Sequence variants of an antibody Fv against a carrier domain-containing protein

The target was a carrier domain-containing protein from Hyphomicrobiales.

Target sequence (residues cited without a prefix): MSTIRQAVVDILVERGGDPSIDPGEALFTSGRLDSVAAVQIMLVLERDFGIDLAEADFDISRLDTLNDLEQLVSA

Starting Fv (heavy chain H: and light chain L:, each numbered sequentially): VH: QVQLVQSGAEVKKPGASVKVSCKAFGYTFWDSLMHWVRQAPGQGLEWVGWILPSESYTRYAQKFQGRVTMTRDTSISTAYMELSRLRSDDTAVYYCARDLYHLTDGLASWGQGTMVTVSS VL: DIQMTQSPSSVSASVGDRVTIACQASQYIDYRLNWYQQRPGKAPQLLIYAASTLQSGVPSRFSGSGSGTDFTLTINSLQPEDFATYYCQQLLLLPVTFGGGTKLEIK

Predicted starting complex, target first:
Amino acid sequence: MSTIRQAVVDILVERGGDPSIDPGEALFTSGRLDSVAAVQIMLVLERDFGIDLAEADFDISRLDTLNDLEQLVSA
Amino acid sequence: QVQLVQSGAEVKKPGASVKVSCKAFGYTFWDSLMHWVRQAPGQGLEWVGWILPSESYTRYAQKFQGRVTMTRDTSISTAYMELSRLRSDDTAVYYCARDLYHLTDGLASWGQGTMVTVSS
Amino acid sequence: DIQMTQSPSSVSASVGDRVTIACQASQYIDYRLNWYQQRPGKAPQLLIYAASTLQSGVPSRFSGSGSGTDFTLTINSLQPEDFATYYCQQLLLLPVTFGGGTKLEIK
């Protein structure tokens, strides 16, 4: 089972980006990843980590850093 | 020039279904989130849901869950929204709207709207 | 769900006036707030995103400010084409939600 970090790295590489990521670096508000990449991360969270994102409320800002993403998957 | 062209107005009876289309021009259709937003006469805007065409990934507002289905046909760059078991309070203008680049960039391109009237 | 409260619900003003419209989120949304203009019979148009960034082609007389829960749209030196309804919208928490609108009318 790959980590959420590796999944984000894979998405960056697929999109031609630099795979190096600081844990607190903004991914979407910095422009490194677009809305398509955000949905791809949501798919990974649901499919590979079993996170239920279909609940009534989901905080999209929790996608914006590796720290936030790692917190989501470790809960 | 980005343009979203929606299907024409619909009049439906309660209990029926409606399928609204939204054809996209001037951009790569599968690489943008498509939102659906409705507006009842004299009222504000209400988000129905979104679809990412490349993944056919959908999210719906809870009040529409079970009644709405969003689909697409990438070969003709067209998104669809189908709403079933219509009620009179579903009477509204339904808009498709394109999310441009980032989730925080707002809905930069809108269709002209499709009026759906539900009356007995 | 995050509720977005706009005030006032309507405002009357003259060409050349300065108008301020408020939007308040029911919980913290940082700067993830967008503003739209809707002229009668037309689709909404994006004015401002990320609280303060003007969309391409929007006149500089429009400005946005705020963060957290309290946001403001300001229109300096109103023009005839600015008489419309304005909506704020958050995109932090799904479902996406809009304010109830502020109708700006000619005095």
């Amino acid at each position: 089972m790959s980590t959420i970090r590796q999944a984000v790295v894979d998405i960056l590489v697929e999109r031609g980006g630099d795979p190096s990521i600081d844990p607190g670096e903004a991914l979407f508000t910095s422009g490194r990843l677009d809305s398509v990449a955000a949905v791809q991360i949501m798919l990974v969270l649901e499919r590979d980590f079993g996170i239920d994102l279909a609940e009534a409320d989901f905080d999209i800002s929790r996608l914006d850093t590796l720290n936030d993403l790692e917190q989501l998957v470790s809960a | 020039q980005v343009q979203l062209v929606q299907s024409g107005a619909e009049v439906k009876k309660p209990g029926a279904s409606v399928k609204v289309s939204c054809k996209a021009f001037g951009y790569t259709f599968w690489d943008s989130l498509m939102h659906w937003v409705r507006q009842a006469p004299g009222q504000g805007l209400e988000w129905v849901g979104w679809i990412l065409p490349s993944e056919s990934y959908t999210r719906y507002a809870q009040k529409f869950q079970g009644r709405v289905t969003m689909t697409r046909d990438t070969s003709i760059s067209t998104a669809y929204m189908e709403l079933s078991r219509l009620r009179s309070d579903d009477t509204a203008v339904y808009y498709c709207a394109r999310d441009l680049y980032h989730l925080t960039d707002g809905l930069a391109s809108w269709g002209q709207g499709t009026m759906v009237t539900v009356s007995s | 769900d995050i509720q977005m409260t706009q005030s006032p619900s309507s405002v009357s003003a003259s060409v050349g006036d300065r108008v301020t419209i408020a939007c308040q989120a029911s919980q913290y949304i940082d700067y993830r707030l967008n503003w739209y203009q809707q002229r009668p019979g037309k689709a909404p148009q994006l004015l401002i995103y990320a609280a303060s960034t003007l969309q391409s082609g929007v006149p500089s007389r429009f400005s946005g400010s705020g963060s957290g829960t309290d946001f403001t749209l300001t229109i300096n030196s109103l023009q005839p084409e600015d008489f419309a309804t304005y909506y704020c919208q958050q995109l932090l928490l799904l479902p996406v939600t809009f304010g109830g609108g502020t109708k700006l009318e000619i005095k």

All structures and outcomes were computed rather than measured, with every verdict on binding drawn from the scoring of a predicted interface.

(1) The edit H:L52Y, in CDR-H2, was computed to be unfavorable relative to the starting design. The leucine had rested against the helical residues V36 and V39, whereas the variant could not be placed reliably on the target. A tyrosine ring may have been too bulky for this surface. The starting design remained the current lead.

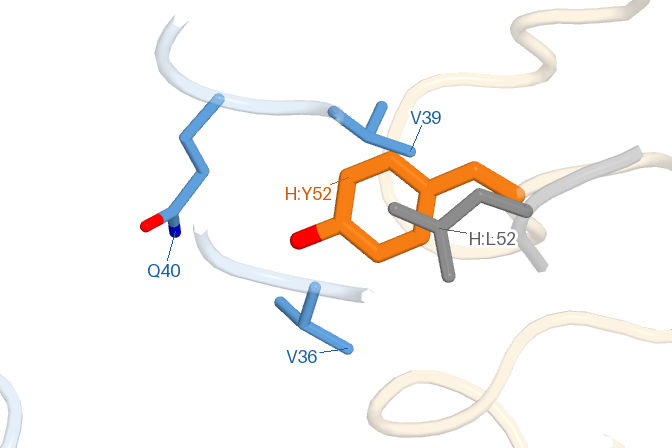
The H:L52Y edit beside V36, V39 and Q40, with the old side chain in gray, the new one in orange and target residues in blue. Here and below, any dashes link polar atoms that lie close in one sampled model; the text goes by what most predictions agree on, which may be fewer bonds.

(2) With L:L93H in CDR-L3, predicted binding was improved. The leucine had lain along D57, F58 and D59, while histidine touched only D59; a polar ring plausibly suited this acidic loop. Elsewhere, H:D31 gained a salt bridge to R15, H:D99 a hydrogen bond to S35, and L:R32 a contact with T29, although H:H102 left F28 and H:R59 stopped packing against L53. The benefit may therefore have been partly indirect. The variant became the current lead.

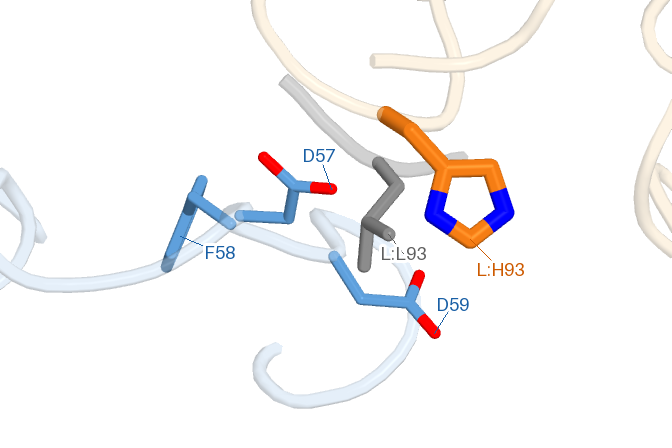
The L:L93H edit with D57, F58 and D59.

(3) The predicted effect of the neighboring edit L:L92N was negative, and it was not kept. Asparagine preserved the backbone hydrogen bond to I60 and added a hydrogen bond to D59, but gave up leucine's packing against S61. The R15 salt bridge was among the losses elsewhere. The new polar bond apparently did not repay what was surrendered.

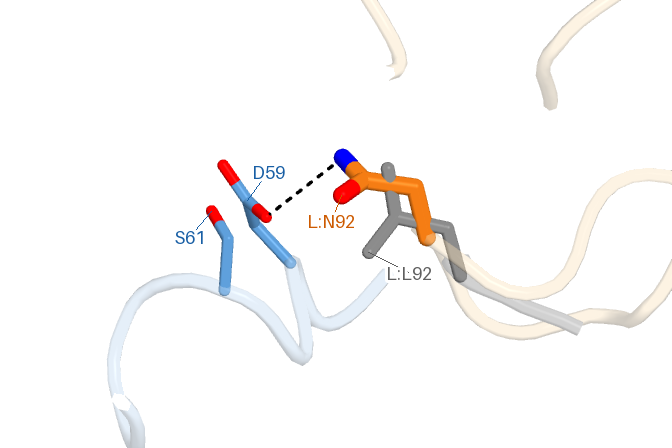
The L:L92N edit near D59 and S61.

(4) Combining H:L33F, H:L52V and H:Y101S, one in each heavy-chain CDR, was expected to reduce affinity greatly. In the current lead, both leucines had touched V39, H:L52 had also reached V36, and H:Y101 had lain against D34 while bonding to S35 backbone to backbone. No dependable complex emerged for the variant, so the damage could not be assigned to any one edit. All three were dropped.

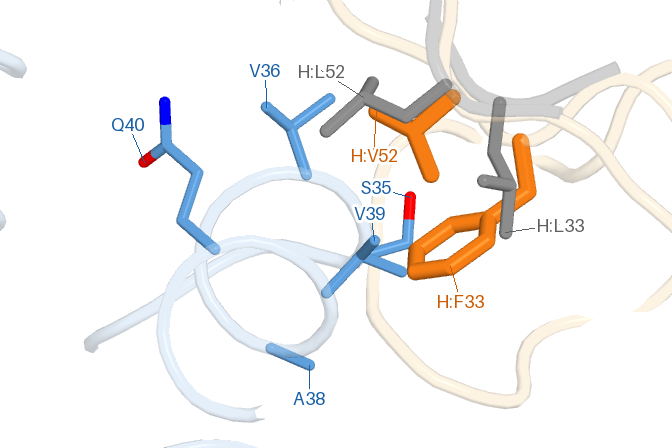
H:L33F and H:L52V, overlaid on the earlier design's pose, with S35, V36, A38, V39 and Q40.

(5) Together, H:H102S, L:R32N and L:L92D were far inferior by the score and were set aside. Serine lost the histidine's contact with G31 and only grazed F28, D34 and S35, while asparagine lost the arginine's contact with T29. L:D92 kept the backbone bond to I60 but brought a negative charge close to D59. Repulsion was a plausible contributor, although this step did not isolate it.

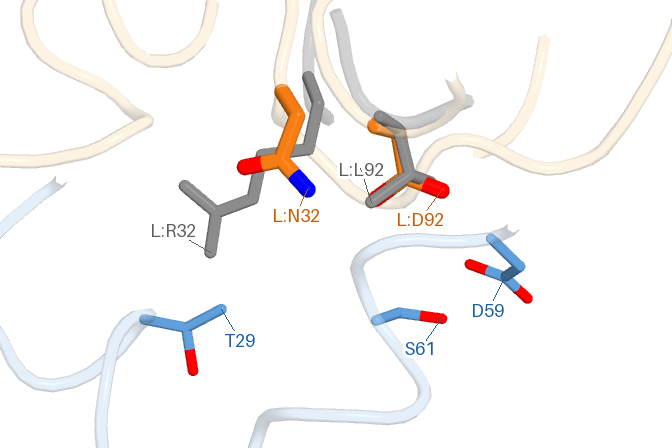
L:L92D and L:R32N with T29, D59 and S61.

(6) For H:E55Q in CDR-H2, predicted binding was sharply reduced, so glutamate stayed. Both side chains lay against L43; farther away, H:L33 gained a contact with S35 and the R15 salt bridge disappeared. The local contacts did not explain so large an effect. Because glutamine keeps glutamate's shape without its charge, an electrostatic contribution seemed likely.

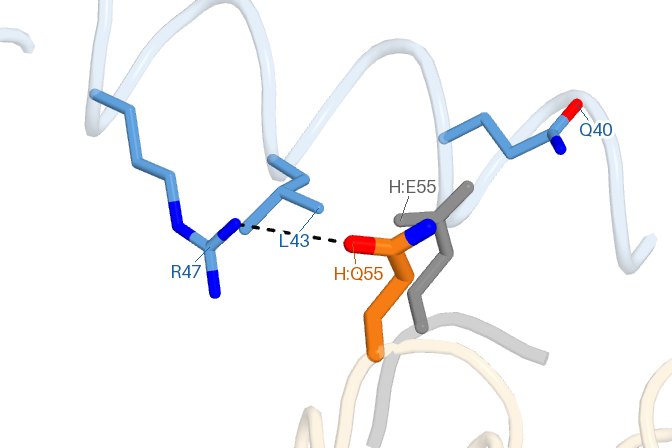
The H:E55Q edit alongside Q40, L43 and R47.

(7) The CDR-L3 edit L:L91K had a negative predicted effect and was discarded. Leucine had only brushed I60, and lysine made no consistent contact with the target. Packing gained elsewhere, including that of H:R59 against M42, left the decline unexplained. One possibility was the cost of partly burying a charge beside the interface.

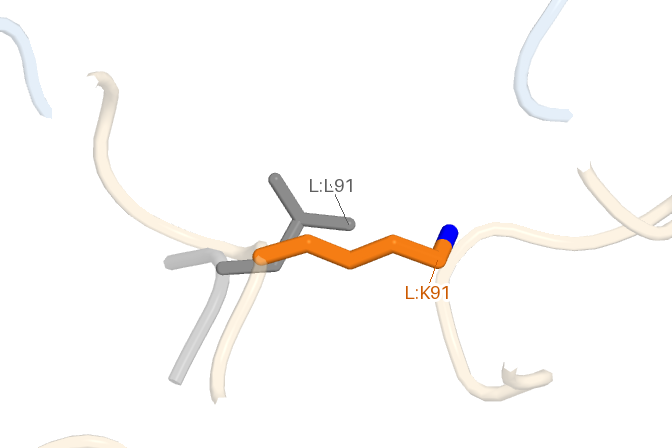
The L:L91K edit, with no target residue near enough to be drawn.

(8) A variant carrying H:L52V, H:E55D and L:L94V was computed to be strongly unfavorable. The original heavy-chain residues had covered V36, V39 and L43, while L:L94 had touched F58 and I60 and formed a backbone bond with F58. The variant's position on the target was uncertain. Shortening all three side chains may have loosened the fit to helix and loop at once, and the current lead was retained.

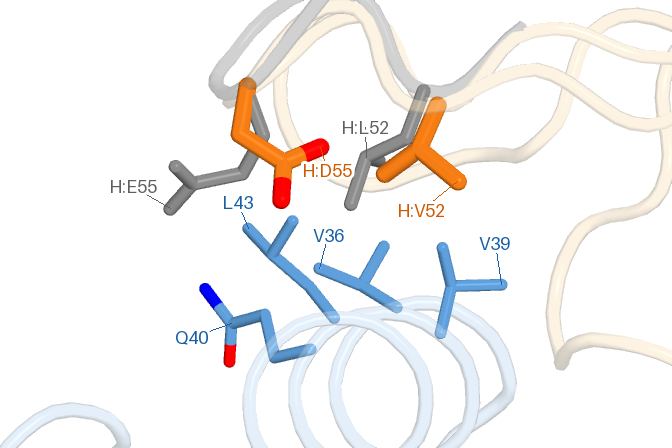
H:L52V and H:E55D, superimposed on the earlier design's pose, with V36, V39, Q40 and L43.

(9) In CDR-H3, H:H102G was expected to reduce affinity and was not adopted. The contact with G31 gave way to a hydrogen bond from the glycine backbone to S35, but H:Y101 lost its own backbone bond to S35 and H:L103 its packing there. Glycine's flexibility may have unsettled the loop.

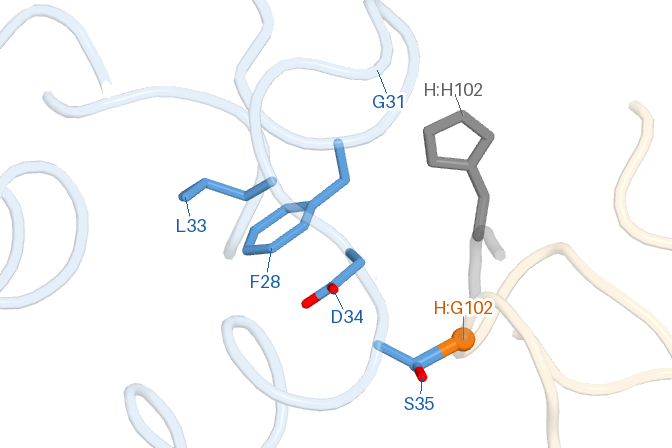
The H:H102G edit among F28, G31, L33, D34 and S35.

(10) Made alone, the CDR-L1 edit L:R32N was superior by the score and entered the current lead. Arginine had packed against T29, which the smaller, neutral asparagine scarcely reached, so the contacts did not account for the gain. The result suggested that the decline in step 5 came from the other edits or from their combination.

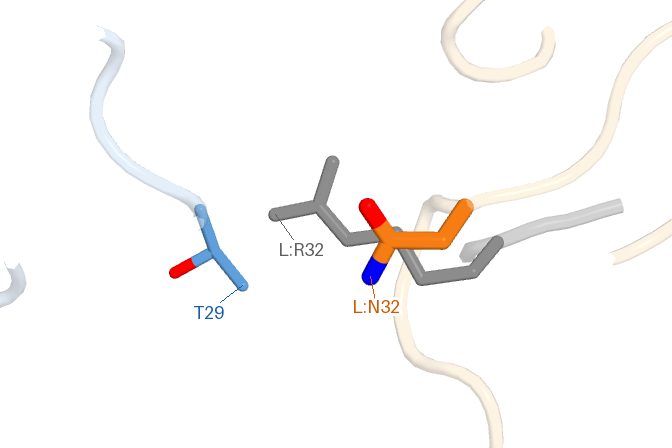
The L:R32N edit next to T29.

(11) When H:E55L, L:L92F and L:H93R were introduced together, predicted binding was greatly reduced, and none was carried forward. H:L55 touched Q40 as well as L43, and L:R93 added a contact with D57 and a salt bridge to D59. However, L:F92, while still against S61, lacked the backbone bond to I60. That loss and the removal of the H:E55 charge, as in step 6, could have outweighed the added contacts.

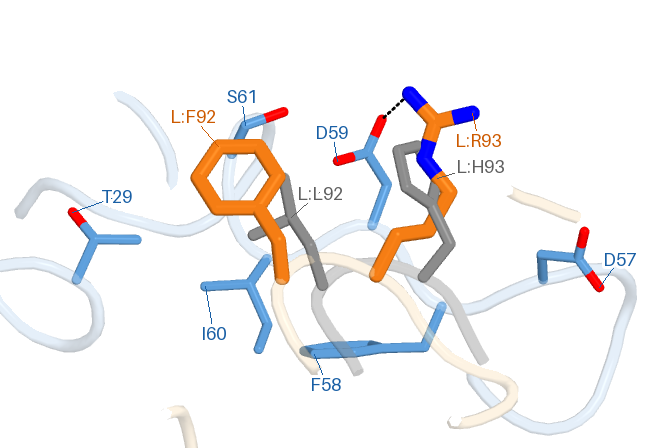
L:L92F and L:H93R with T29 and the stretch from D57 to S61.

(12) The CDR-H3 edit H:L100G left predicted binding essentially unchanged. Leucine had made no lasting contact with the target, which may explain why it was dispensable. Glycine formed a backbone hydrogen bond to S35 without evident benefit, and the current lead kept its leucine.

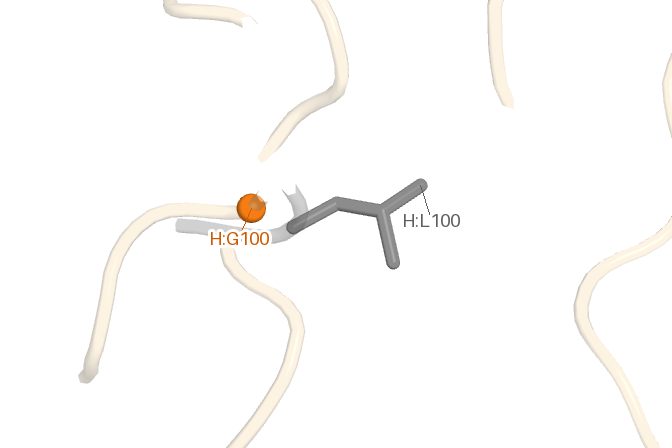
The H:L100G edit, with no target residue within drawing distance.

(13) The predicted effect of H:S32H, in CDR-H1, was positive, making this variant the current lead. Serine had been in marginal contact with V36, and histidine skimmed both S35 and V36. The larger ring may have covered the end of the helix more fully, though such faint contacts offered little explanation.

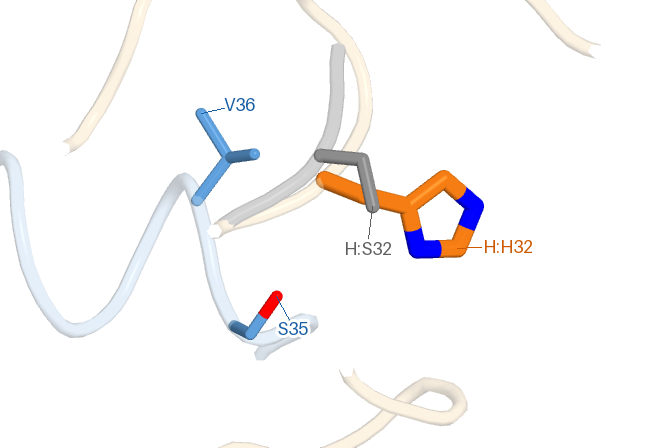
The H:S32H edit beside S35 and V36.

(14) Jointly, H:H102S, H:L103P and L:H93I were expected to enhance affinity, and all three passed into the current lead. Serine gave up the histidine's contact with G31 and its hydrogen bond to the target's L33 backbone. H:Y101 now packed against both of those residues and bonded to the G31 backbone. Proline kept leucine's contacts with S35 and A38 and added F28 and I60, while isoleucine reached D57 as well as D59. Proline may have stiffened CDR-H3 against a hydrophobic patch, but no edit was isolated. The R15 salt bridge was lost here too, suggesting that it was not essential.

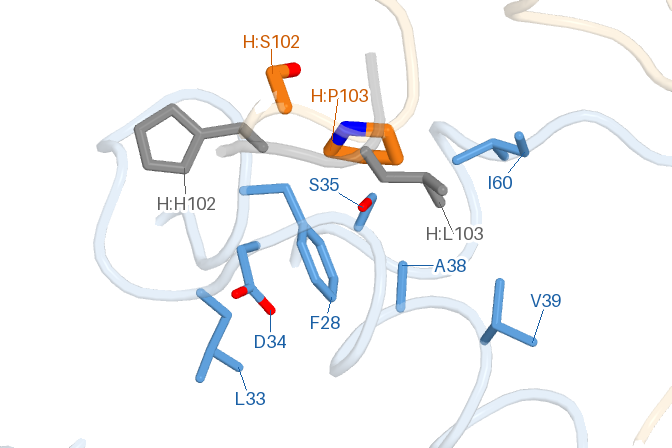
H:L103P and H:H102S with target residues F28, L33, D34, S35, A38, V39 and I60.

(15) The edit H:P103N was computed to be highly unfavorable, and proline was retained. Asparagine held none of the contacts with F28, S35, A38 and I60. In addition, H:Y101 lost its hold on G31, and H:R59 its bond to the A56 backbone. Since both leucine and proline had packed here, the site appeared to need a nonpolar side chain.

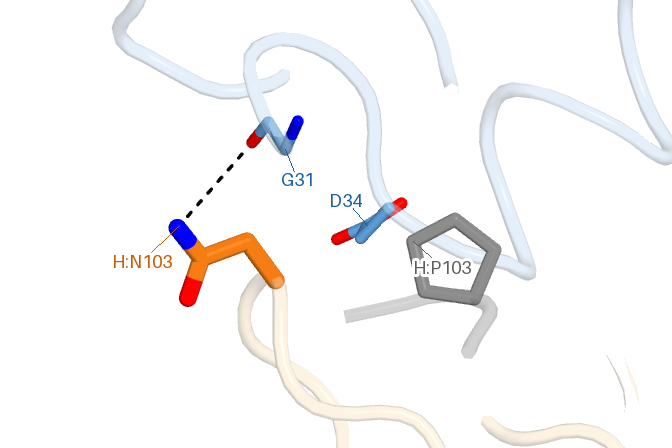
H:P103N, with the earlier binder overlaid on the new pose, near G31 and D34.

The best design overall was that of step 14, which differed from the start by H:S32H, H:H102S, H:L103P, L:R32N and L:L93I. It was far superior to the start by the score, and its interface was predicted with confidence.

Final Fv: VH: QVQLVQSGAEVKKPGASVKVSCKAFGYTFWDHLMHWVRQAPGQGLEWVGWILPSESYTRYAQKFQGRVTMTRDTSISTAYMELSRLRSDDTAVYYCARDLYSPTDGLASWGQGTMVTVSS VL: DIQMTQSPSSVSASVGDRVTIACQASQYIDYNLNWYQQRPGKAPQLLIYAASTLQSGVPSRFSGSGSGTDFTLTINSLQPEDFATYYCQQLLILPVTFGGGTKLEIK

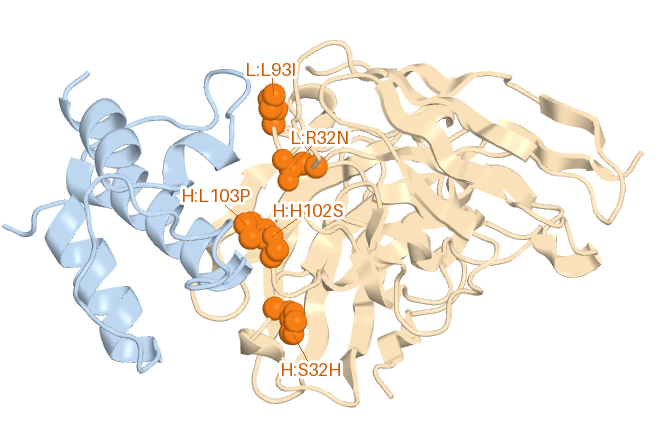
The whole final complex, with the target in pale blue, the binder in pale orange and side chains differing from the start as orange spheres.

The predictions favored a binder that engaged three regions of the target. On the helix from V36 to E46, the interface was carried by aliphatic H:L33 and H:L52, aromatic H:W50 and H:Y57 (the latter hydrogen-bonded to E46), and a glutamate, H:E55, beside L43. Around S35, they favored hydrogen bonds from H:D99 and H:Y101, with the compact, nonpolar H:P103 against F28, A38 and I60. Along the stretch from D57 to S61, L:L92 and L:L94 supplied backbone bonds and nonpolar packing, while H:R59 bonded to the nearby backbone of L53 and A56. Between those two leucines, either histidine or, in combination with other edits, isoleucine was accommodated.

The predictions disfavored tyrosine in place of H:L52, loss of the H:E55 charge, glycine in place of H:H102, a polar amide in place of H:P103 or L:L92, and lysine in place of L:L91. Less certainly, they argued against an acidic side chain beside D59. An added hydrogen bond or salt bridge was no assurance of better predicted binding when existing packing or backbone pairing was lost.